# Mutating an antibody Fv against a YopX domain protein

The site on this target, a YopX protein domain-containing protein from Bacillales, mixed acidic side chains with aromatic ones across strands and loops. A binder had to cover the nonpolar patches while compensating any charges it stripped of water. All structures and outcomes here were model predictions, and experiments might show different effects.

Target sequence: MKNIKILKKGHVLENGSLFDETFGYGGDEYDSFIVQYDQEGTEHLFTGIIYDCYENGNLASYYVVKDGIKHGEMVQYYLNGQVKEIKYLNNNLLEGPQKE

Starting Fv: VH: DVQLQESGPSLVKPSQTLSLTCSVTGDSSTIRALSWIRKFPGNRLEYMGYVRYKGDTFYNPSLKSRISITRDTSKNQYYLDLNSVTTEDTATYYCANKQLNYWGQGTLVTVSA VL: DIVLTQSPATLSVTPGNSVSLSCRASQSVRDNVHWYQQKSHESPRLLIKAAFSLHSGIPSRFSGSGSGTDFTLSINSVETEDFGMYFCQQNFNKESTFGGGTKLEIK

Modelled complex:
């Protein structure tokens, strides 16, 4: 039923970014966006692919970000490289605390 | 790699100002903003606030009348001042980057008469 | 204030078994929940970023899940070095808060 296209691992590793110390959370009064710092320390909303790796270097996960918000596929892998889980995210900015 | 190290007094009297220094060594360009966190007896963690490299700050509202976080970029040092301490401020104090993936070793500060 | 409630407060386990630790937020924090381990006399160590992303260098037996208000840290086949305190933390807002912690101890 779900024929979800995912990026090839080689594409992710070559064109994506590891979430390293140049990345963080910020961009508004709630620090709710994924940002990247420039040389001057200014925050910029990130658009692109972010990935993480296992200690042995194998791809552990990747996700797509648009304007600082996760938007698109999010893929997790087992250590052996097989796909563990694929999700689609639409993490729109919330208007603030949830009402009860 | 980057290393963070807290320093300052281990004992402070009530009503005094607690002053701590976080020294950054190694690849200091890794630190774009520095946070202070404290751990109370009983294992409760409290995020105190941060200062960005450019000098802008955020302070936890529970502390905002008492807290100041500053830095000296020429020394790669960051400072915590907490005014008018009480015994309730006894805690282990940590500095960490804003992402909280680099932490200092922590320093225990006891507030006691 | 966004309150994070961790449960159980203490979890006793025989090494080799698997466990799950719960963190519940008082309001939606999307996926802005992070997990830390703290062993005795050590600083906190980041394990999981943004609900599910394994931090670099963390063993693959750790995994995270959840979004909104309910979050889980799972440890598959607990090892003796895994005993200690586990904290969740939200950074959905700048006030940022930590959960009360779960102590993982040998059964």
């Amino acid at each position: 039923m779900k024929n979800i296209k995912i990026l090839k691992k080689g594409h992710v590793l070559e064109n994506g970014s590891l979430f390293d110390e140049t990345f963080g959370y910020g961009g508004d009064e709630y620090d709710s966006f994924i940002v990247q710092y420039d040389q001057e320390g200014t925050e910029h909303l990130f658009t692109g692919i972010i990935y993480d790796c296992y200690e042995n270097g194998n791809l552990a996960s990747y996700y797509v970000v648009k304007d600082g918000i996760k938007h698109g596929e999010m893929v997790q892998y087992y250590l052996n490289g097989q796909v563990k889980e694929i999700k689609y995210l639409n993490n729109n900015l919330l208007e603030g605390p949830q009402k009860e | 790699d980057v290393q963070l190290q807290e320093s300052g007094p281990s004992l402070v009297k009530p009503s005094q100002t607690l002053s701590l220094t976080c020294s950054v060594t190694g690849d200091s360009s890794t630190i774009r903003a520095l946070s202070w966190i404290r751990k109370f007896p009983g294992n409760r963690l409290e995020y105190m606030g941060y200062v960005r490299y450019k000098g802008d700050t955020f302070y936890n509202p529970s502390l905002k009348s008492r807290i100041s976080i500053t830095r000296d970029t020429s020394k790669n040092q960051y400072y915590l001042d907490l005014n008018s301490v009480t015994t309730e401020d006894t805690a282990t104090y940590y500095c960490a980057n804003k992402q909280l993936n680099y932490w200092g070793q922590g320093t225990l500060v006891t507030v006691s008469a | 204030d966004i309150v994070l409630t961790q449960s159980p407060a203490t979890l006793s386990v025989t090494p080799g078994n698997s466990v799950s630790l719960s963190c519940r937020a008082s309001q939606s924090v999307r996926d802005n929940v992070h997990w830390y381990q703290q062993k005795s006399h050590e600083s906190p160590r980041l394990l999981i970023k943004a609900a599910f992303s394994l931090h670099s260098g963390i063993p693959s037996r750790f995994s995270g899940s959840g979004s909104g208000t309910d979050f889980t840290l799972s440890i598959n086949s607990v090892e003796t070095e895994d005993f200690g305190m586990y904290f969740c933390q939200q950074n959905f807002n700048k006030e940022s808060t930590f959960g009360g912690g779960t102590k993982l101890e040998i059964k």

Numbering ran sequentially along each chain rather than by an antibody scheme. Residues marked heavy or light belong to the binder. Each trial mutated the template, meaning the best design up to that point.

## 1. Light D31F

Light D31, in CDR-L1, lay against target K70 and formed a salt bridge with it. Compared with the template, the D31F variant was predicted to bind far more weakly.

No reliable binding arrangement emerged. Phenylalanine cannot replace a carboxylate in an ion pair, so losing the partner for K70 was a plausible cause. The starting design remained the template.

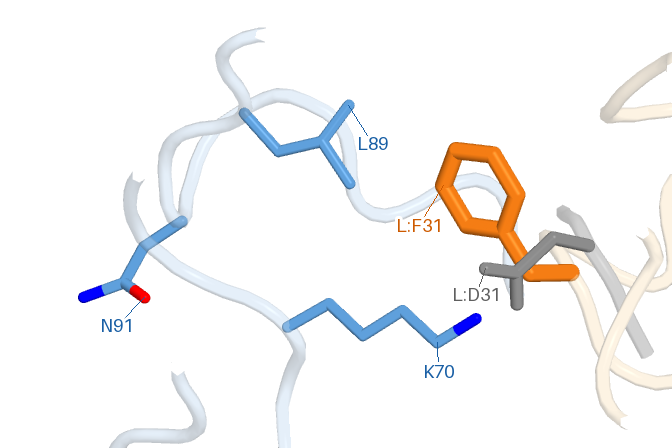
Light D31F near target K70, L89 and N91, with the old side chain gray, the new one orange and target residues blue. Dashes in these pictures mark polar contacts in a single prediction; a bond that most other predictions lack is treated as absent in the text.

## 2. Heavy R52K and light K94M

Heavy R52, in CDR-H2, formed salt bridges with target D31 and E43. Light K94, in CDR-L3, rested on target E29, Y30 and D31. With both mutations, affinity was expected to fall sharply.

The complex could not be placed with confidence, and the pair was dropped. R52K preserved a positive charge while K94M removed one beside an acidic loop, making K94M the likelier culprit, although the trial did not separate them.

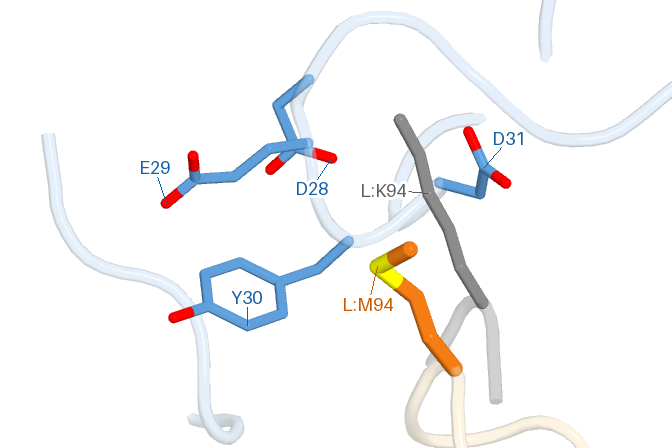
Light K94M beside target D28, E29, Y30 and D31.

## 3. Light S28H and K94V

Light S28, in CDR-L1, had no consistent target contact, while light K94 lay along target E29, Y30 and D31. The computed verdict on this variant was strongly detrimental.

Its binding geometry was uncertain, and the template stood. Two different nonpolar replacements of K94 had now accompanied large losses, suggesting that the acidic loop favored lysine, though neither was tested alone.

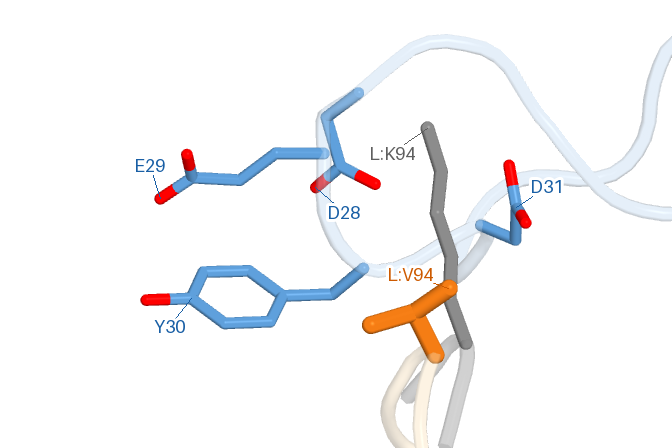
Light K94V beside target D28, E29, Y30 and D31.

## 4. Light N91A

Light N91, in CDR-L3, sat against target Y25. The predicted effect of N91A on affinity was detrimental.

The alanine only grazed target D31. Light F52 gained contact with target S61 and light K94 hydrogen-bonded to the target E29 backbone, but heavy Q99 lost its hydrogen bond to the target E21 backbone. The smaller side chain may have loosened the fit around the neighboring loops. N91 was retained.

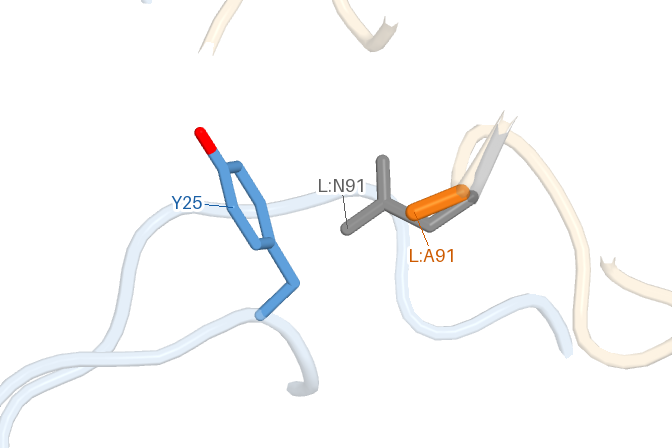
Light N91A next to target Y25.

## 5. Heavy Y50H and light F92E

Heavy Y50, in CDR-H2, brushed target D31, and light F92, in CDR-L3, made marginal contact with target Y30 and S32. Against the template, the double variant was modelled as a much weaker binder.

No dependable complex was obtained, and neither mutation was kept. The new glutamate may have been repelled by the acidic surface, or the two original rings may have supported the binder's own loops.

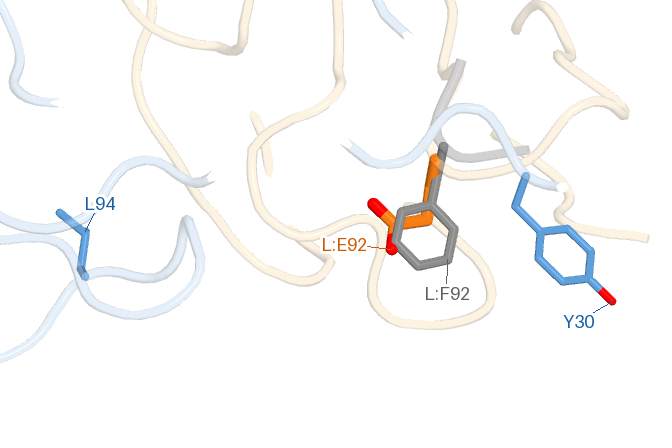
Light F92E near target Y30 and L94.

## 6. Light S53R and L54F

Both positions lay in CDR-L2, where light S53 skimmed target D52 and Y63 and light L54 leaned on target Y54. With these mutations, predicted affinity decreased greatly.

The binder's placement became unreliable, so the template was unchanged. Arginine near an aspartate and phenylalanine near a tyrosine both looked chemically reasonable, but enlarging adjacent side chains may have crowded the loop.

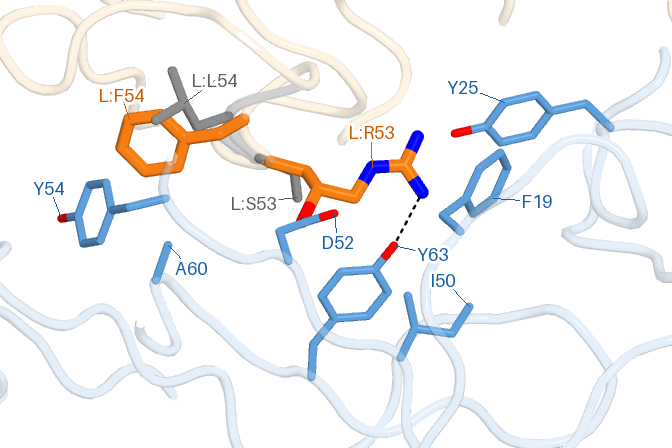
Light S53R and L54F among target F19, Y25, I50, D52, Y54, A60 and Y63.

## 7. Light Q27L

Light Q27, in CDR-L1, made no lasting contact with the target. Q27L was computed to be detrimental.

The leucine found no steady partner either, and heavy Q99 lost its hydrogen bond to the target E21 backbone. The local contacts did not explain this distant change or the outcome. Q27 stayed.

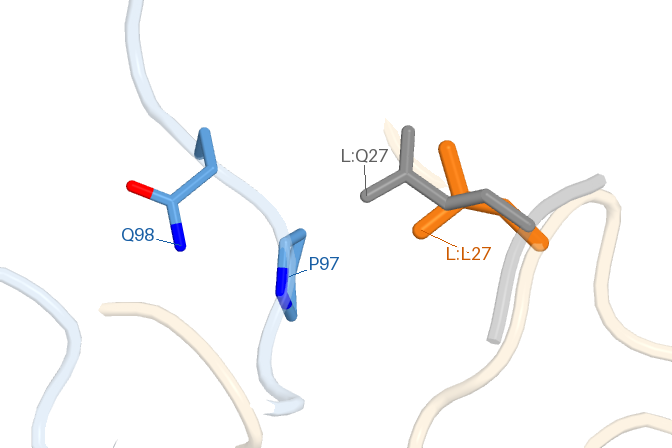
Light Q27L with target P97 and Q98.

## 8. Heavy T30H and Y102K

Heavy T30, in CDR-H1, rested on target E21, which heavy Y102 in CDR-H3 only just reached. Essentially no effect on affinity was expected from this pair.

Heavy H30 kept the E21 contact, and heavy K102 added a salt bridge to it. Light S56 and G57 also gained hydrogen bonds to the target C53 backbone. The new polar interactions may have only repaid the cost of displacing water. The template was not replaced.

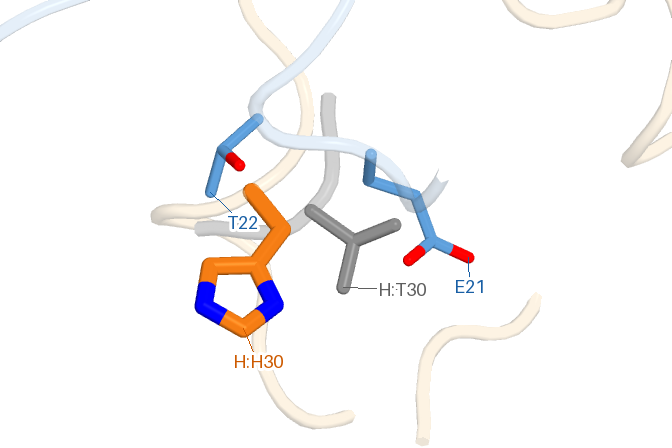
Heavy T30H beside target E21 and T22.

## 9. Light D31M and F92T

Light D31 was paired with target K70, and light F92 lay at the fringe of target Y30 and S32. Relative to the template, this variant was predicted to bind much less tightly.

It yielded no trustworthy structure of the complex and was set aside. Like phenylalanine, methionine could not form the salt bridge to K70, which might have sufficed to explain the loss, though F92T could have contributed.

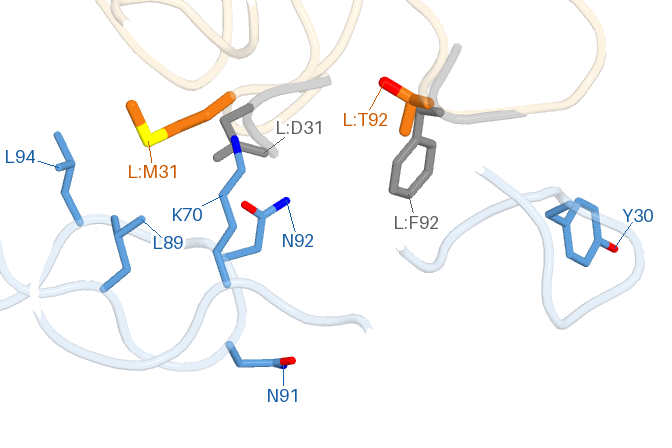
Light D31M and F92T near target Y30, K70, L89, N91, N92 and L94.

## 10. Heavy R32Y

Heavy R32, in CDR-H1, lay against target Y37. With R32Y, affinity was expected to increase.

The tyrosine kept the Y37 contact and also reached target G41. The arginine had formed no salt bridge, so a neutral ring probably covered this patch at a lower desolvation cost. This variant became the template.

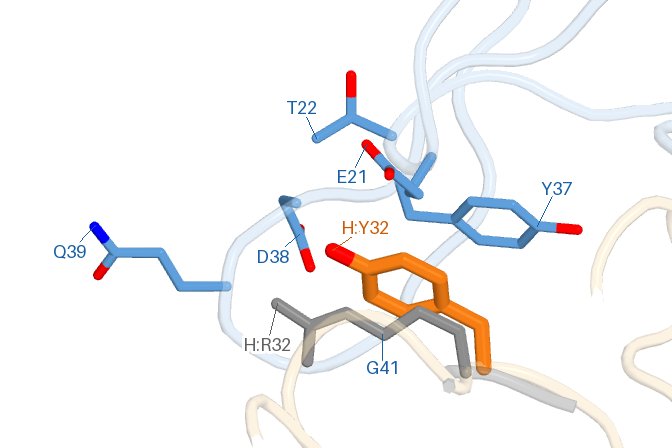
Heavy R32Y among target E21, T22, Y37, D38, Q39 and G41.

## 11. Heavy A33G and light L54I

Heavy A33, in CDR-H1, had no regular target partner, and light L54 touched target Y54. The modelled verdict on the pair was beneficial.

Heavy G33 remained without a partner, while light I54 still met Y54. Light K49 and K94 gained hydrogen bonds to the backbones of target F19 and E29, respectively, and light F52 reached target S61. Light R30 lost its hydrogen bond to target S32, and light H34 and N91 lost contact with target Y25.

A more flexible loop or a differently branched side chain may have let the Fv settle differently, but neither mutation could be credited alone. Both entered the template.

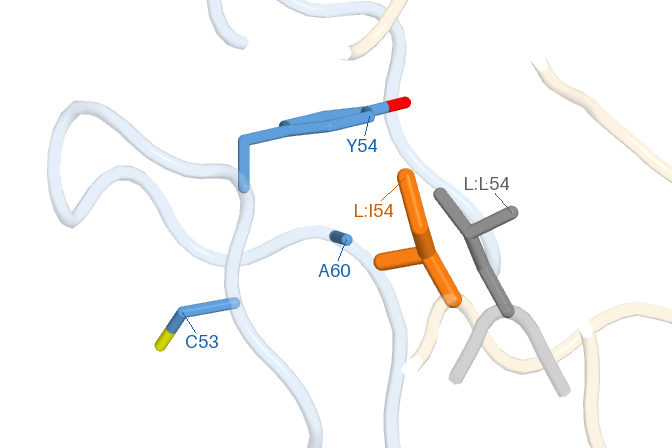
Light L54I beside target C53, Y54 and A60.

## 12. Heavy K98R and light S53K

Heavy K98, in CDR-H3, hydrogen-bonded to the target Y25 backbone and formed a salt bridge with target D31. Light S53 lightly touched target D52, S61 and Y63. The expected effect on affinity was severely detrimental.

The binding mode was left unresolved, and both mutations were discarded. Arginine's broader head may not have fitted the lysine's niche. Alternatively, light position 53 may have lacked room for a long cation, as trial 6 also suggested.

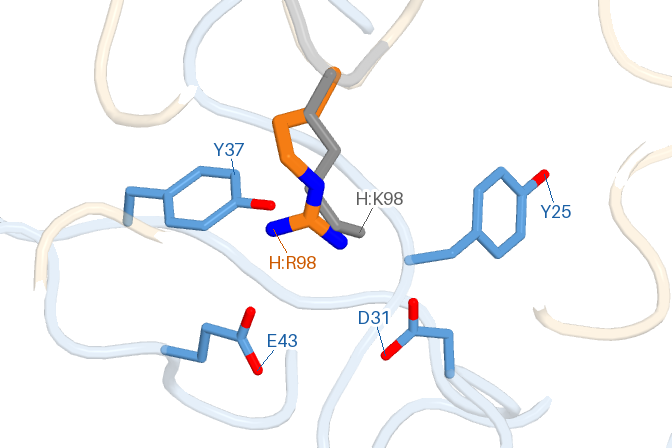
Heavy K98R, laid onto the template's pose, with target Y25, D31, Y37 and E43.

## 13. Light D31Y and F52I

Light D31 held its salt bridge to target K70, and light F52, in CDR-L2, covered target S61, Y63, M74 and Q76. Set against the template, the variant was computed to bind far more weakly.

Light Y31 met target M74 and L89 instead of K70. Light I52 kept M74 and Q76, adding a backbone hydrogen bond to Q76, but lost S61 and Y63. Light H34 regained target Y25, while light K49 lost its hydrogen bond to target F19. The new contacts apparently could not offset the missing ion pair and the smaller footprint. The template stood.

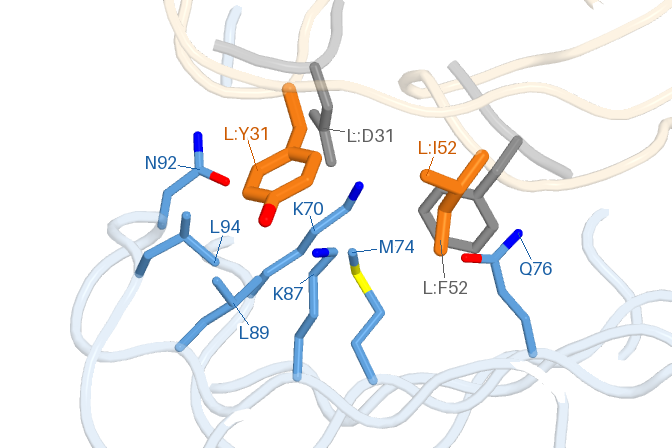
Light F52I and D31Y near target K70, M74, Q76, K87, L89, N92 and L94.

## 14. Heavy R52K and N101F

Heavy R52 bridged target D31 and E43, while heavy N101, in CDR-H3, scarcely reached target E21. With the two mutations, predicted affinity rose.

Heavy K52 preserved both salt bridges and lay closely against E43, and heavy F101 spread over target F19, D20 and E21. Heavy Y32 gained contact with target E21, heavy K54 with target G41, and light N93 with target Y30.

The ring's added coverage was a plausible source of the gain, though it was not isolated. Lysine's compatibility here also pointed toward K94M as the problem in trial 2. Both mutations joined the template.

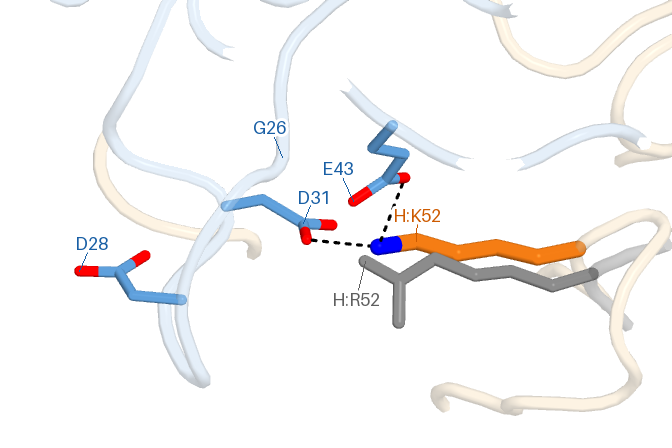
Heavy R52K among target G26, D28, D31 and E43.

## 15. Heavy F101K

Heavy F101 covered target F19, D20 and E21. The predicted effect of F101K on affinity was detrimental.

The lysine formed a salt bridge with E21 but gave up F19 and D20. Heavy Q99 lost its hydrogen bond to the E21 backbone, and light K49 no longer rested on F19. Broad ring contact seemed to be worth more here than an ion pair, and F101 was kept.

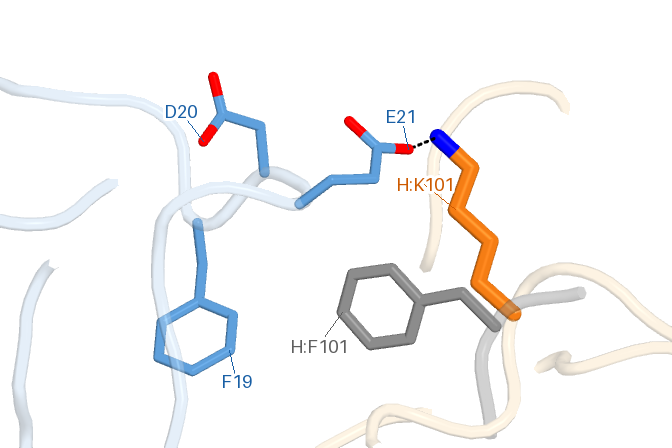
Heavy F101K beside target F19, D20 and E21.

## The resulting design

The best design came from trial 14 and carried heavy R32Y, A33G, R52K and N101F with light L54I. It was predicted to bind far better than the start, with a confidently modelled interface.

Final Fv: VH: DVQLQESGPSLVKPSQTLSLTCSVTGDSSTIYGLSWIRKFPGNRLEYMGYVKYKGDTFYNPSLKSRISITRDTSKNQYYLDLNSVTTEDTATYYCANKQLFYWGQGTLVTVSA VL: DIVLTQSPATLSVTPGNSVSLSCRASQSVRDNVHWYQQKSHESPRLLIKAAFSIHSGIPSRFSGSGSGTDFTLSINSVETEDFGMYFCQQNFNKESTFGGGTKLEIK

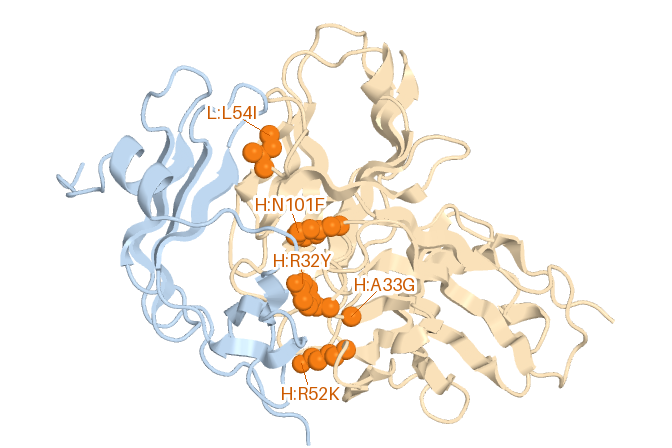
The whole final complex, with the target pale blue, the binder pale orange and side chains that differ from the start as orange spheres.

## What this target wanted

The predictions favored a set of well-placed charges. Lysines at heavy 52, heavy 98 and light 94 surrounded target D31, with heavy K52 also pairing with target E43. Light K49 paired with target D52, and light D31 with target K70. Heavy Q99 added hydrogen bonds to the backbone of target E21 and F23.

Around these, the predictions favored aromatic coverage: tyrosine at heavy 32 over target Y37, phenylalanine at heavy 101 over target F19 to E21, and phenylalanine at light 52 over target S61, Y63, M74 and Q76. A branched aliphatic side chain at light 54 suited target Y54.

They argued against removing the charge at light 31 or 94, replacing light F92, or putting a long cation at light 53, although most of that evidence came from paired mutations. Light N91A and Q27L were each unfavorable alone. Despite the site's acidity, extra positive charge was not enough, since neither new salt bridge to target E21 came with better predicted binding.